Reshaping a nanobody against Alicyclobacillus PurS

The target is PurS, a subunit of phosphoribosylformylglycinamidine synthase from Alicyclobacillus: MKTYEVEVRIWLKPSVFDPQGHAVEQALHTLGYAEASDLRIGKYMHLTVQSTSLSEAQMRVEEMCERVLSNPVMETYAYTLKEVALS

The starting binder is a nanobody: QVQLQESGGGLVQAGDSLRLSCAASGRTDSVHIVGWFRQAPGKEREFVAGINFLEDTTHYADFVKGRFTISRDNVKNTVYLQMNSLKPEDTAVYYCAASFLWELELDEEEYRYWGQGTQVTVSS

The predicted pose of the binder on its target:
């Protein structure tokens, strides 16, 4: 059994409107940051998982992303895995 | 799930060119890295070239430097391997592989999805 540190990044697909991102962009423009454009907001998650292998860890993390962490209709995700060294 | 299908293999003579295609279907919007591998008879599978869509970078094994080019067509969800100046030593089954990982480069075991392979044979 091995322990993996997992980082997950989740963002809206390009075709999906981002109302929160639009509102923040408008606030930036109001404050004089007119050069900002295409502001989009996503989610970052950090977790640990225990698994018997890298292949199993990938399978389980992808399942978590599909079923719980993201909305597969509206969002795309990417993740990193790093085995925790016991030293 | 992602399904990968290679095409474009065949029999050619030394010095010829071939372009391999890797067509992706399924959850293609989560495919961030695509790599090409090859396996010659009696040898272990080896990395050939990779493309990272998130970093917009490409990487090549030393033995193919300058002869092969990896590229993509986002509209068709297809990655290409252009192979020029082919040698008999390039004879192998070529596989495409994909990952949802966000990494600069991957080891072979980090590619989760694999195609069935396409045969490339280069005669002298």
């Amino acid at each position: 059994m091995k322990t993996y540190e997992v980082e997950v990044r989740i963002w809206l697909k390009p075709s999906v409107f981002d109302p929160q991102g639009h509102a923040v962009e408008q606030a930036l423009h109001t404050l004089g940051y007119a050069e900002a454009s295409d502001l989009r907001i996503g989610k970052y998650m950090h977790l640990t998982v225990q698994s018997t292998s890298l292949s199993e860890a990938q399978m389980r993390v992808e399942e978590m992303c599909e079923r719980v962490l993201s909305n597969p209709v509206m969002e795309t995700y990417a993740y990193t895995l790093k085995e925790v060294a016991l030293s | 799930q992602v399904q990968l299908q290679e095409s474009g293999g065949g029999l050619v003579q030394a010095g010829d060119s071939l372009r391999l295609s890797c067509a992706a279907s399924g959850r293609t919007d989560s495919v961030h890295i695509v790599g090409w591998f090859r396996q010659a008879p009696g040898k272990e599978r080896e990395f050939v070239a990779g493309i990272n869509f998130l970093e917009d970078t490409t990487h090549y094994a030393d033995f193919v430097k300058g002869r092969f080019t990896i590229s993509r067509d986002n509209v068709k969800n297809t990655v290409y391997l252009q192979m020029n100046s082919l040698k008999p030593e390039d004879t192998a089954v070529y596989y495409c592989a994909a990952s949802f990982l966000w990494e600069l480069e991957l080891d072979e075991e980090e590619y989760r999805y694999w195609g069935q392979g396409t045969q490339v044979t280069v005669s002298s």

The site on the target spans strand residues Arg9, Trp11 and Thr76 through Leu81, helical residues Leu54, Gln58, Met59, Glu62 and Glu66, and loop residues Lys13 and Pro72. Numbering runs sequentially along each chain, without an antibody scheme. All structures and binding effects here are model predictions and should not be taken for experimental findings. Each round makes substitutions in the incumbent, the best binder so far, and is judged against it.

Round 1 puts phenylalanine in place of the binder's Leu54, a CDR2 residue resting on the target's Trp11. Predicted binding goes down. The variant cannot be placed on the target with confidence, so its contacts offer no explanation, and leucine stays.

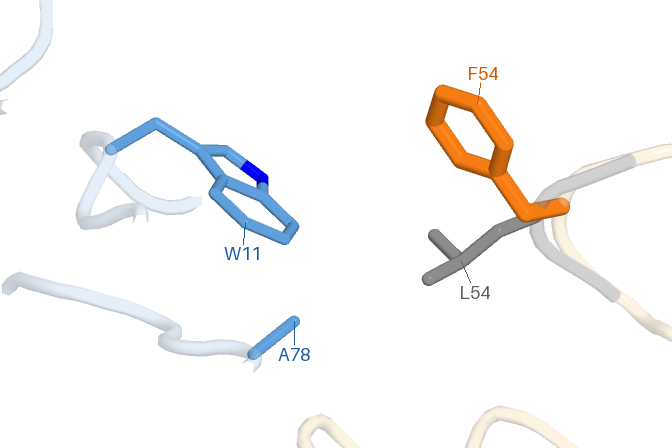
Phenylalanine in place of binder Leu54 near target Trp11 and Ala78, with the old side chain gray, the new one orange and target residues blue. Dashes in these pictures mark polar contacts in a single prediction; only those that persist from model to model count as bonds in the text.

Round 2 tries aspartate in place of Leu101 in CDR3, which lies against the target's Tyr79 and Thr80. Binding probably improves a great deal, and this becomes the incumbent. Asp101 keeps only the Thr80 contact. The backbone hydrogen bond to target Tyr79 passes from the binder's Trp102 to its Phe100, while Trp102 leaves target Trp11 and reaches Glu7 and Val8. The gain may come from this reseating of the loop.

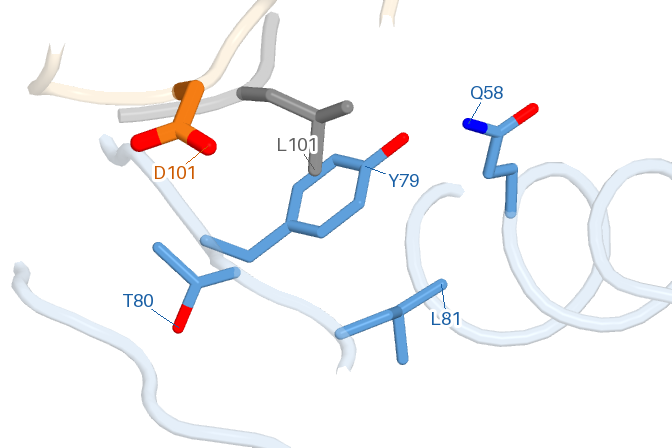
Aspartate in place of Leu101, with target Gln58, Tyr79, Thr80 and Leu81.

Round 3 tests arginine in place of Tyr113, a CDR3 residue that leans on the target's Glu62 and hydrogen-bonds to it. Carrying arginine, the nanobody is probably a much weaker binder, so tyrosine stays. Arg113 forms a salt bridge with Glu62, but the binder's Phe100 loses touch with target Tyr77 and its Arg112 no longer nestles against Glu62. A charge pair apparently cannot make up for the lost packing.

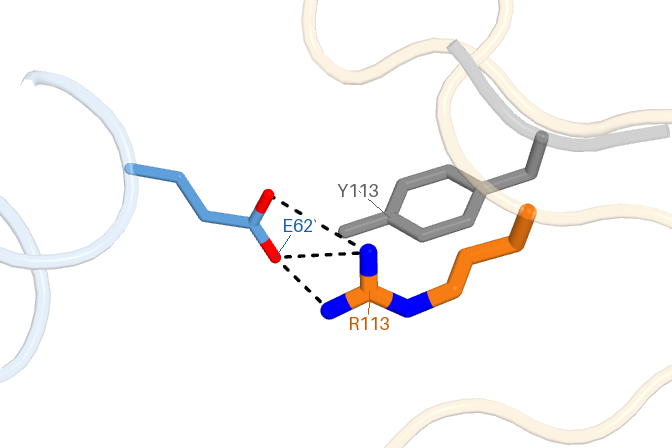
Arginine in place of Tyr113, with target Glu62.

Round 4 combines glycine in place of Phe100, which contacts the target's Glu62, Tyr77 and Tyr79, with leucine in place of Asp101, which touches Thr80. Predicted binding falls sharply, and neither is kept. Leu101 spreads over target Tyr79, Thr80 and Leu81, but Gly100 only grazes the surface. Losing the ring plausibly hurts, though undoing round 2 could also account for much of the drop.

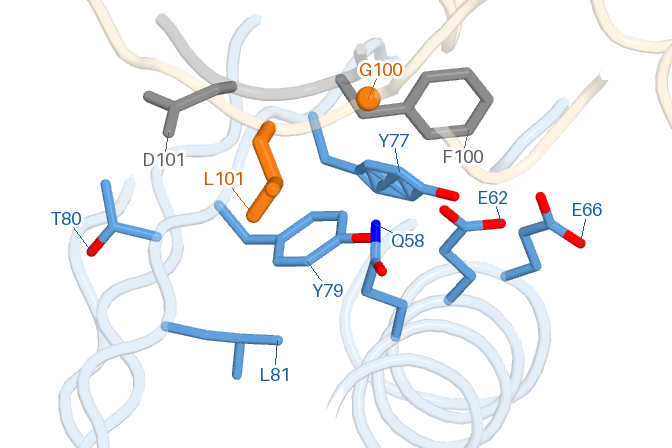
Glycine in place of Phe100 and leucine in place of Asp101, with target Glu62, Tyr77, Tyr79 and Thr80.

Round 5 places tryptophan at the binder's Glu110, a CDR3 residue that just brushes the target's Gln58 and Leu81. Binding probably persists about unchanged, and the incumbent stands. Trp110 settles against the target's Leu54 and Leu81, a sensible hydrophobic match that brings no clear benefit here.

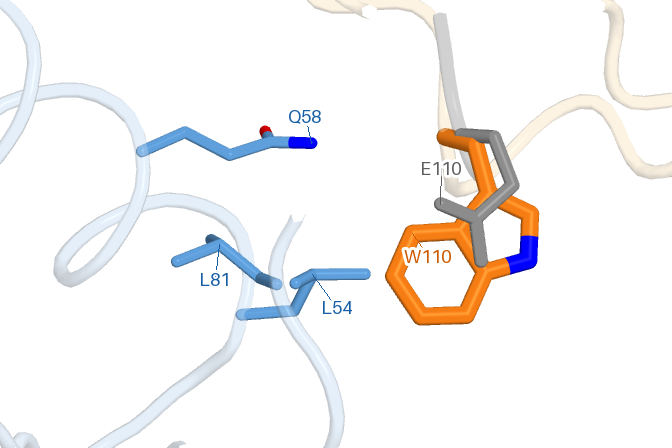
Tryptophan in place of Glu110, with target Leu54, Gln58 and Leu81.

Round 6 pairs asparagine in place of Ser30, a CDR1 residue touching the target's Tyr77, with leucine in place of Asp101, beside Thr80. The result is probably much the same binder as the incumbent, which stays. Asn30 hydrogen-bonds to target Glu66 and the Tyr77 backbone, while CDR3 returns to its starting contacts. Since leucine alone was predicted to be far poorer than aspartate, asparagine seems to make up the difference.

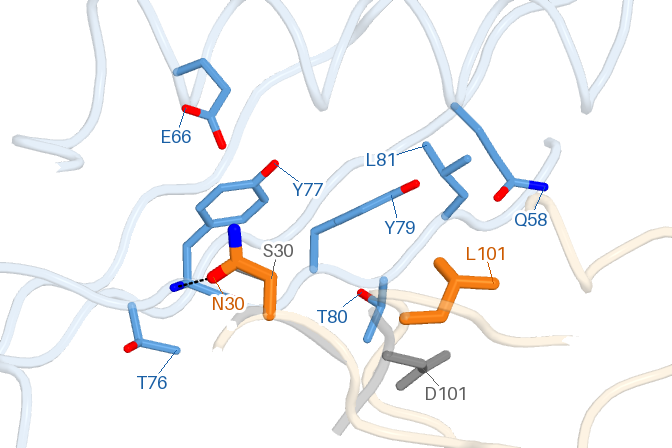
Asparagine in place of Ser30 and leucine in place of Asp101, with target Glu66, Tyr77, Tyr79 and Thr80.

Round 7 tries methionine in place of His32 in CDR1, which sits against the target's Trp11 and Ala78 and hydrogen-bonds to the Tyr77 backbone. Predicted binding drops steeply, and histidine stays. Met32 keeps both packing partners but loses the hydrogen bond, a likely cause. The binder's Leu54 also leaves Trp11, and its Arg27 comes close to the similarly charged target Lys13.

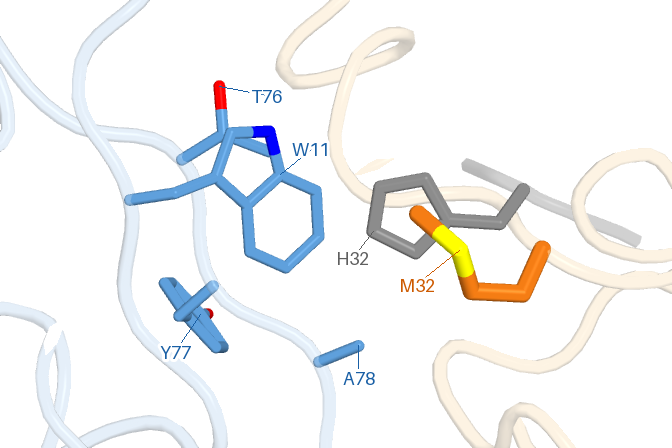
Methionine in place of His32, with target Trp11, Tyr77 and Ala78.

Round 8 puts lysine in place of Tyr113, the hydrogen-bonding partner of the target's Glu62. Binding probably deteriorates, and the substitution is dropped. Lys113 finds no lasting contact, and the binder's Phe100 again loses target Tyr77. A flexible, positive side chain seems a poor stand-in for the ring, even beside an acid.

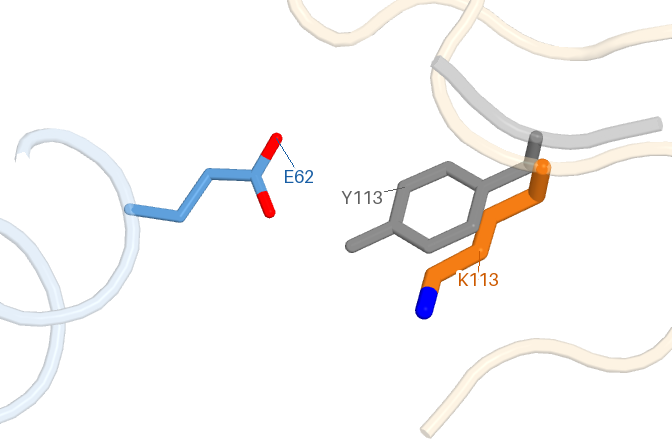
Lysine in place of Tyr113, with target Glu62.

Round 9 brings glutamine in place of CDR1's Asp29, salt-bridged to the target's Lys13, and tyrosine in place of His32, which touches Trp11, Ala78 and the Tyr77 backbone. This is probably a far weaker binder, and neither is kept. Gln29 reduces the salt bridge to a hydrogen bond. Tyr32 keeps the packing but bonds to target Thr76 instead of Tyr77. Either change could be responsible, though the second echoes round 7.

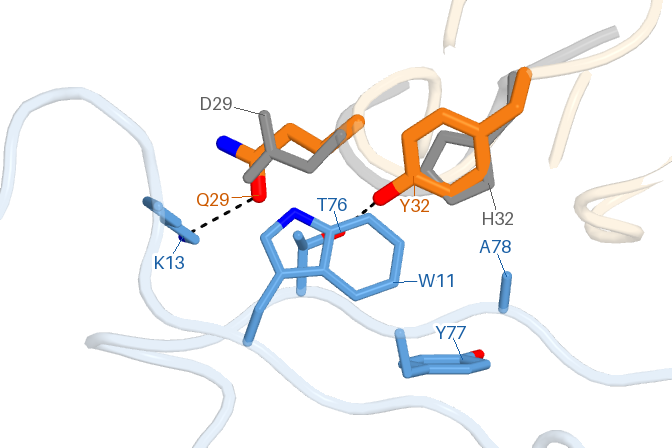
Glutamine in place of Asp29 and tyrosine in place of His32, with target Trp11, Lys13, Thr76 and Tyr77.

Round 10 tests arginine in place of Phe100, which lies against the target's Glu62, Tyr77 and Tyr79, with leucine in place of Asp101, beside Thr80. Predicted binding goes up, and both enter the incumbent. Arg100 preserves the packing and the backbone bond to Tyr79 while adding salt bridges to target Glu62 and Glu66. The binder's Trp102 regains Trp11 and its own backbone bond to Tyr79. This design differs from the start only at position 100, so arginine earns the credit, probably because its long stem suits the tyrosines and its charged tip the acids.

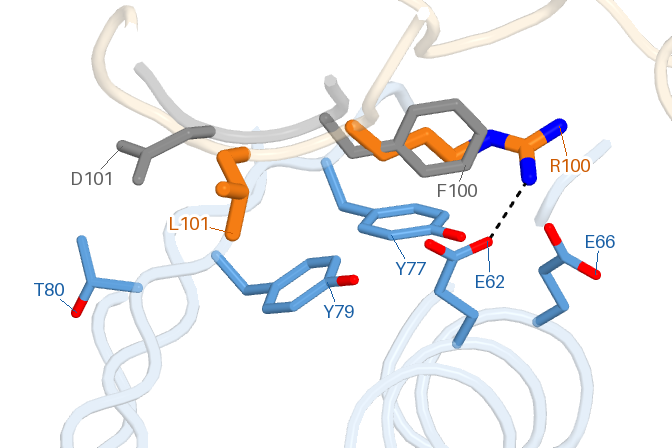
Arginine in place of Phe100 and leucine in place of Asp101, with target Glu62, Glu66, Tyr77 and Tyr79.

Round 11 combines arginine in place of Leu101, which touches the target's Tyr79, with valine in place of CDR3's Tyr111, which skims Gln58. Binding probably weakens, so the incumbent holds. Arg101 hydrogen-bonds to target Gln58 and the Leu81 backbone, and Val111 remains marginal. However, the binder's Arg100 loses its hold on Tyr79 and its Trp102 loses Thr80. Those losses may outweigh the new bonds, but neither substitution can be singled out.

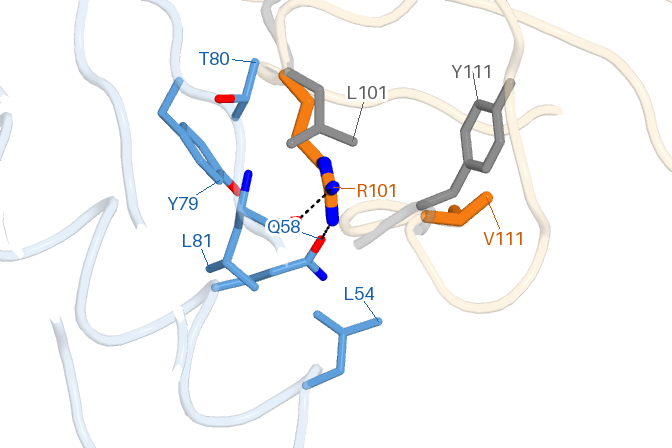
Arginine in place of Leu101 and valine in place of Tyr111, with target Gln58, Tyr79, Thr80 and Leu81.

Round 12 tries histidine in place of Tyr113, still bonded to the target's Glu62. The variant is probably a much weaker binder and is set aside. His113 hardly reaches Glu62, the binder's Arg100 loses target Tyr79, and its Arg112 loses packing against Glu62. The smaller ring appears too short to do tyrosine's job.

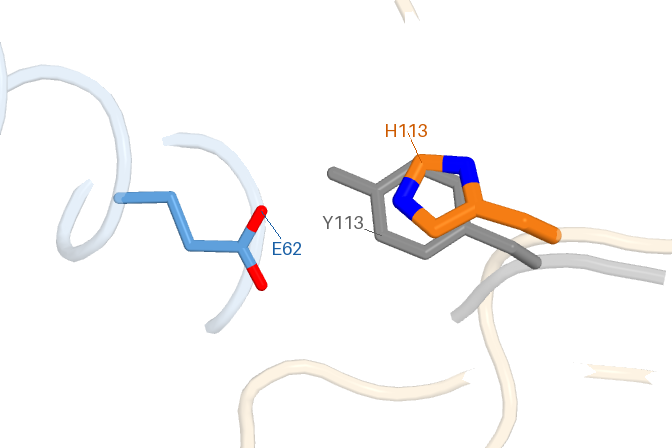
Histidine in place of Tyr113, with target Glu62.

Round 13 puts arginine in place of Ser30, which touches the target's Tyr77 and bonds to its backbone, and serine in place of Arg100, which spans Glu62, Glu66, Tyr77 and Tyr79. Predicted binding goes down, and neither is kept. Arg30 takes over both salt bridges, while Ser100 retains only Tyr79 and the binder's Asp29 loses its bridge to target Lys13. Supplying the charge from CDR1 apparently cannot replace a long side chain at 100, though the two effects are entangled.

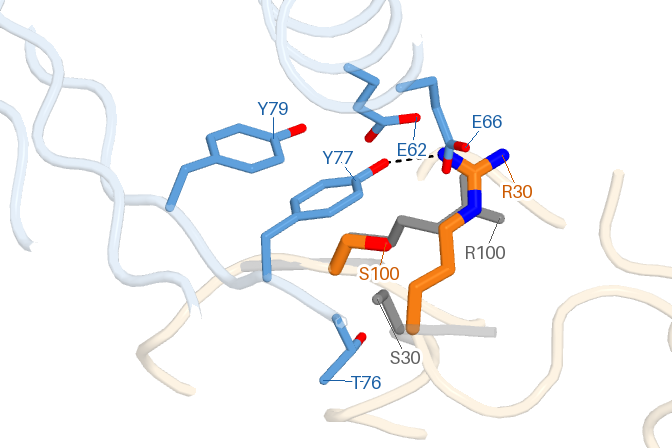
Arginine in place of Ser30 and serine in place of Arg100, with target Glu62, Glu66, Tyr77 and Tyr79.

Round 14 pairs asparagine in place of Asp29, the partner of the target's Lys13, with glutamine in place of Glu110, whose backbone now bonds to Gln58. Binding probably stays about level, and the incumbent remains. Gln110 keeps the backbone bond, while Asn29 gives up the salt bridge and makes only glancing contacts. That bridge looks dispensable, which casts more suspicion on Tyr32 in round 9.

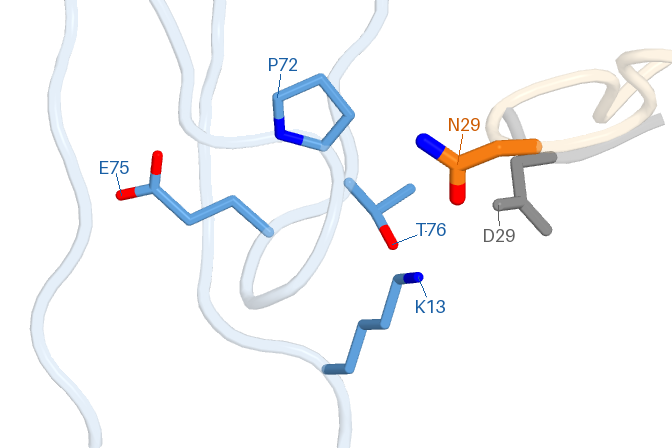
Asparagine in place of Asp29, with target Lys13, Pro72, Glu75 and Thr76.

Round 15 tests methionine in place of His32 on the current incumbent, where histidine still meets the target's Trp11, Ala78 and Tyr77 backbone. The nanobody is probably a far weaker binder, and histidine stays. No reliable arrangement of the complex emerges, so there are no contacts to read, but the result agrees with round 7.

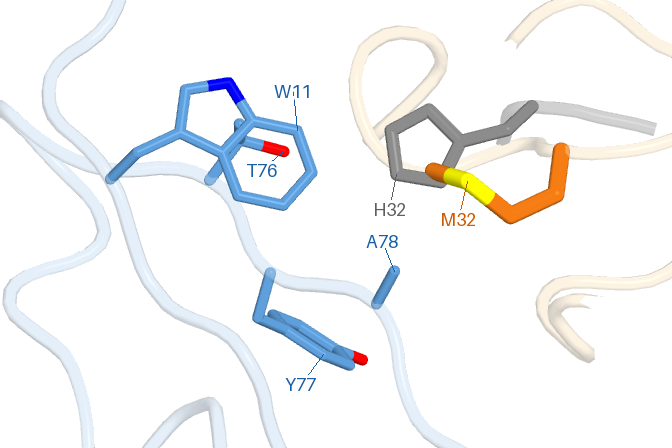
Methionine in place of His32, with target Trp11, Thr76, Tyr77 and Ala78.

Round 16 tries leucine in place of Tyr113, against the target's Glu62. Predicted binding falls a long way, and tyrosine is retained. Leu113 makes no stable contact, and the binder's Arg112 again loses packing against Glu62. Tyrosine probably supplies reach, a hydroxyl and support for its neighbors, a combination that no tested replacement offers.

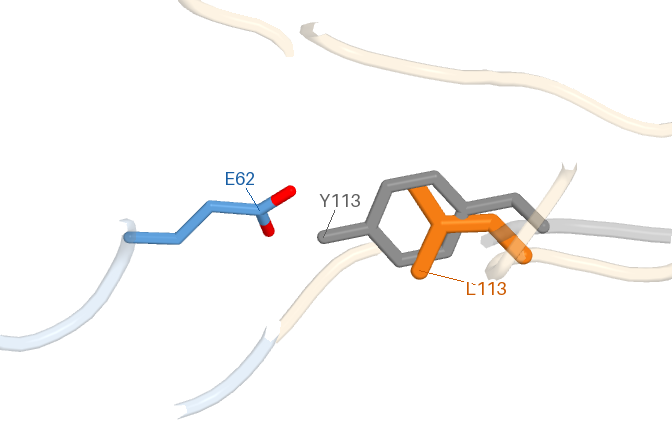
Leucine in place of Tyr113, with target Glu62.

Round 17 combines lysine in place of Arg100, which bridges the target's Glu62 and Glu66 and lies against Tyr77 and Tyr79, with tryptophan in place of Glu110, backbone-bonded to Gln58. Binding probably improves, and both are carried forward. Lys100 keeps the packing and the Tyr79 backbone bond but bridges only Glu66. Trp110 trades the Gln58 bond for contact with the target's Leu54. Tryptophan alone made little difference in round 5, but that was another background, so the credit cannot be divided.

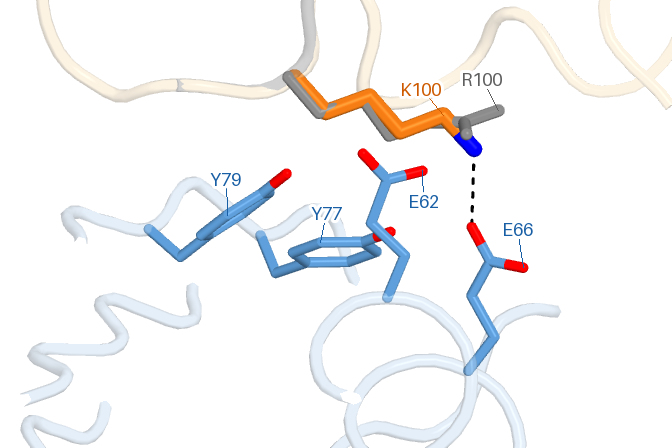
Lysine in place of Arg100, with target Glu62, Glu66, Tyr77 and Tyr79.

Round 18 puts methionine in place of Trp102, which covers the target's Arg9, Trp11, Ala78 and Thr80, and lysine in place of CDR3's Arg112, which touches Gln58 and Met59 and bridges Glu62. This is probably a weaker binder, and neither is kept. Met102 misses Trp11, Lys112 retains only the salt bridge, and the binder's Lys100 loses its backbone bond to target Tyr79. Both replacements are slimmer, and either may leave too much surface uncovered.

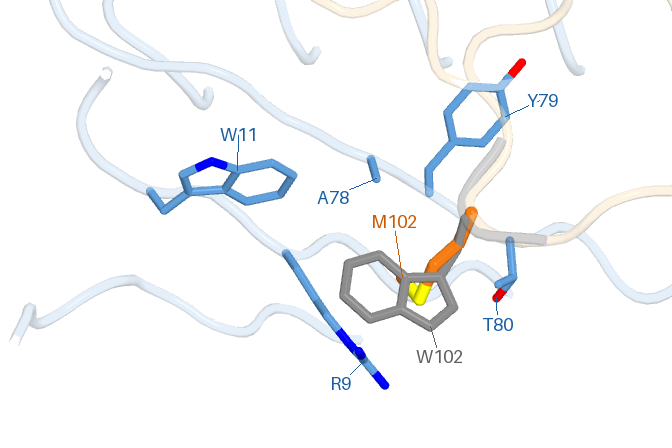
Methionine in place of Trp102, with target Arg9, Trp11, Ala78, Tyr79 and Thr80.

The best design overall comes from round 17: QVQLQESGGGLVQAGDSLRLSCAASGRTDSVHIVGWFRQAPGKEREFVAGINFLEDTTHYADFVKGRFTISRDNVKNTVYLQMNSLKPEDTAVYYCAASKLWELELDEEWYRYWGQGTQVTVSS

It differs from the start by lysine in place of Phe100 and tryptophan in place of Glu110, with position 101 back at leucine. Its interface is confidently modelled, and it is predicted to bind far better than the starting nanobody.

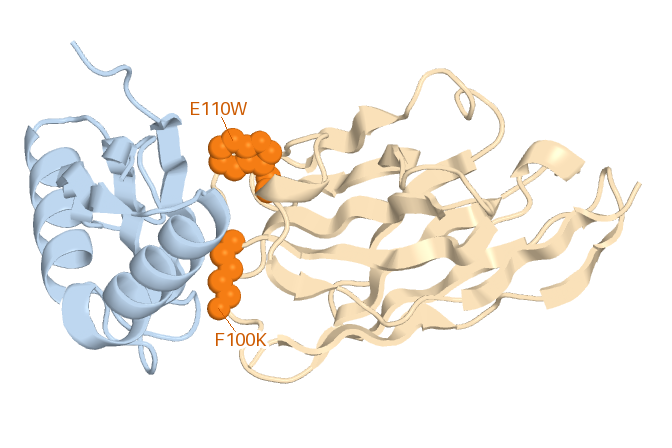
The whole final complex, with the target pale blue, the binder pale orange and side chains that differ from the start as orange spheres.

The predictions favor a long, positive side chain at binder position 100, lying along the target's Tyr77 and Tyr79 and reaching Glu66, with the backbones of positions 100 and 102 both bonded to Tyr79. They favor histidine at 32, bonded to the target's Tyr77 backbone, tyrosine at 113 against Glu62, and leucine over phenylalanine at 54. Tryptophan at 102 and arginine at 112 look worth keeping, although they were only replaced together. Positions 29 and 110 appear more tolerant, while aspartate at 101 and asparagine at 30 each seem helpful alongside Phe100. The choices to avoid are replacing His32 or Tyr113, shrinking position 100, and adding charge at the expense of packing that is already there.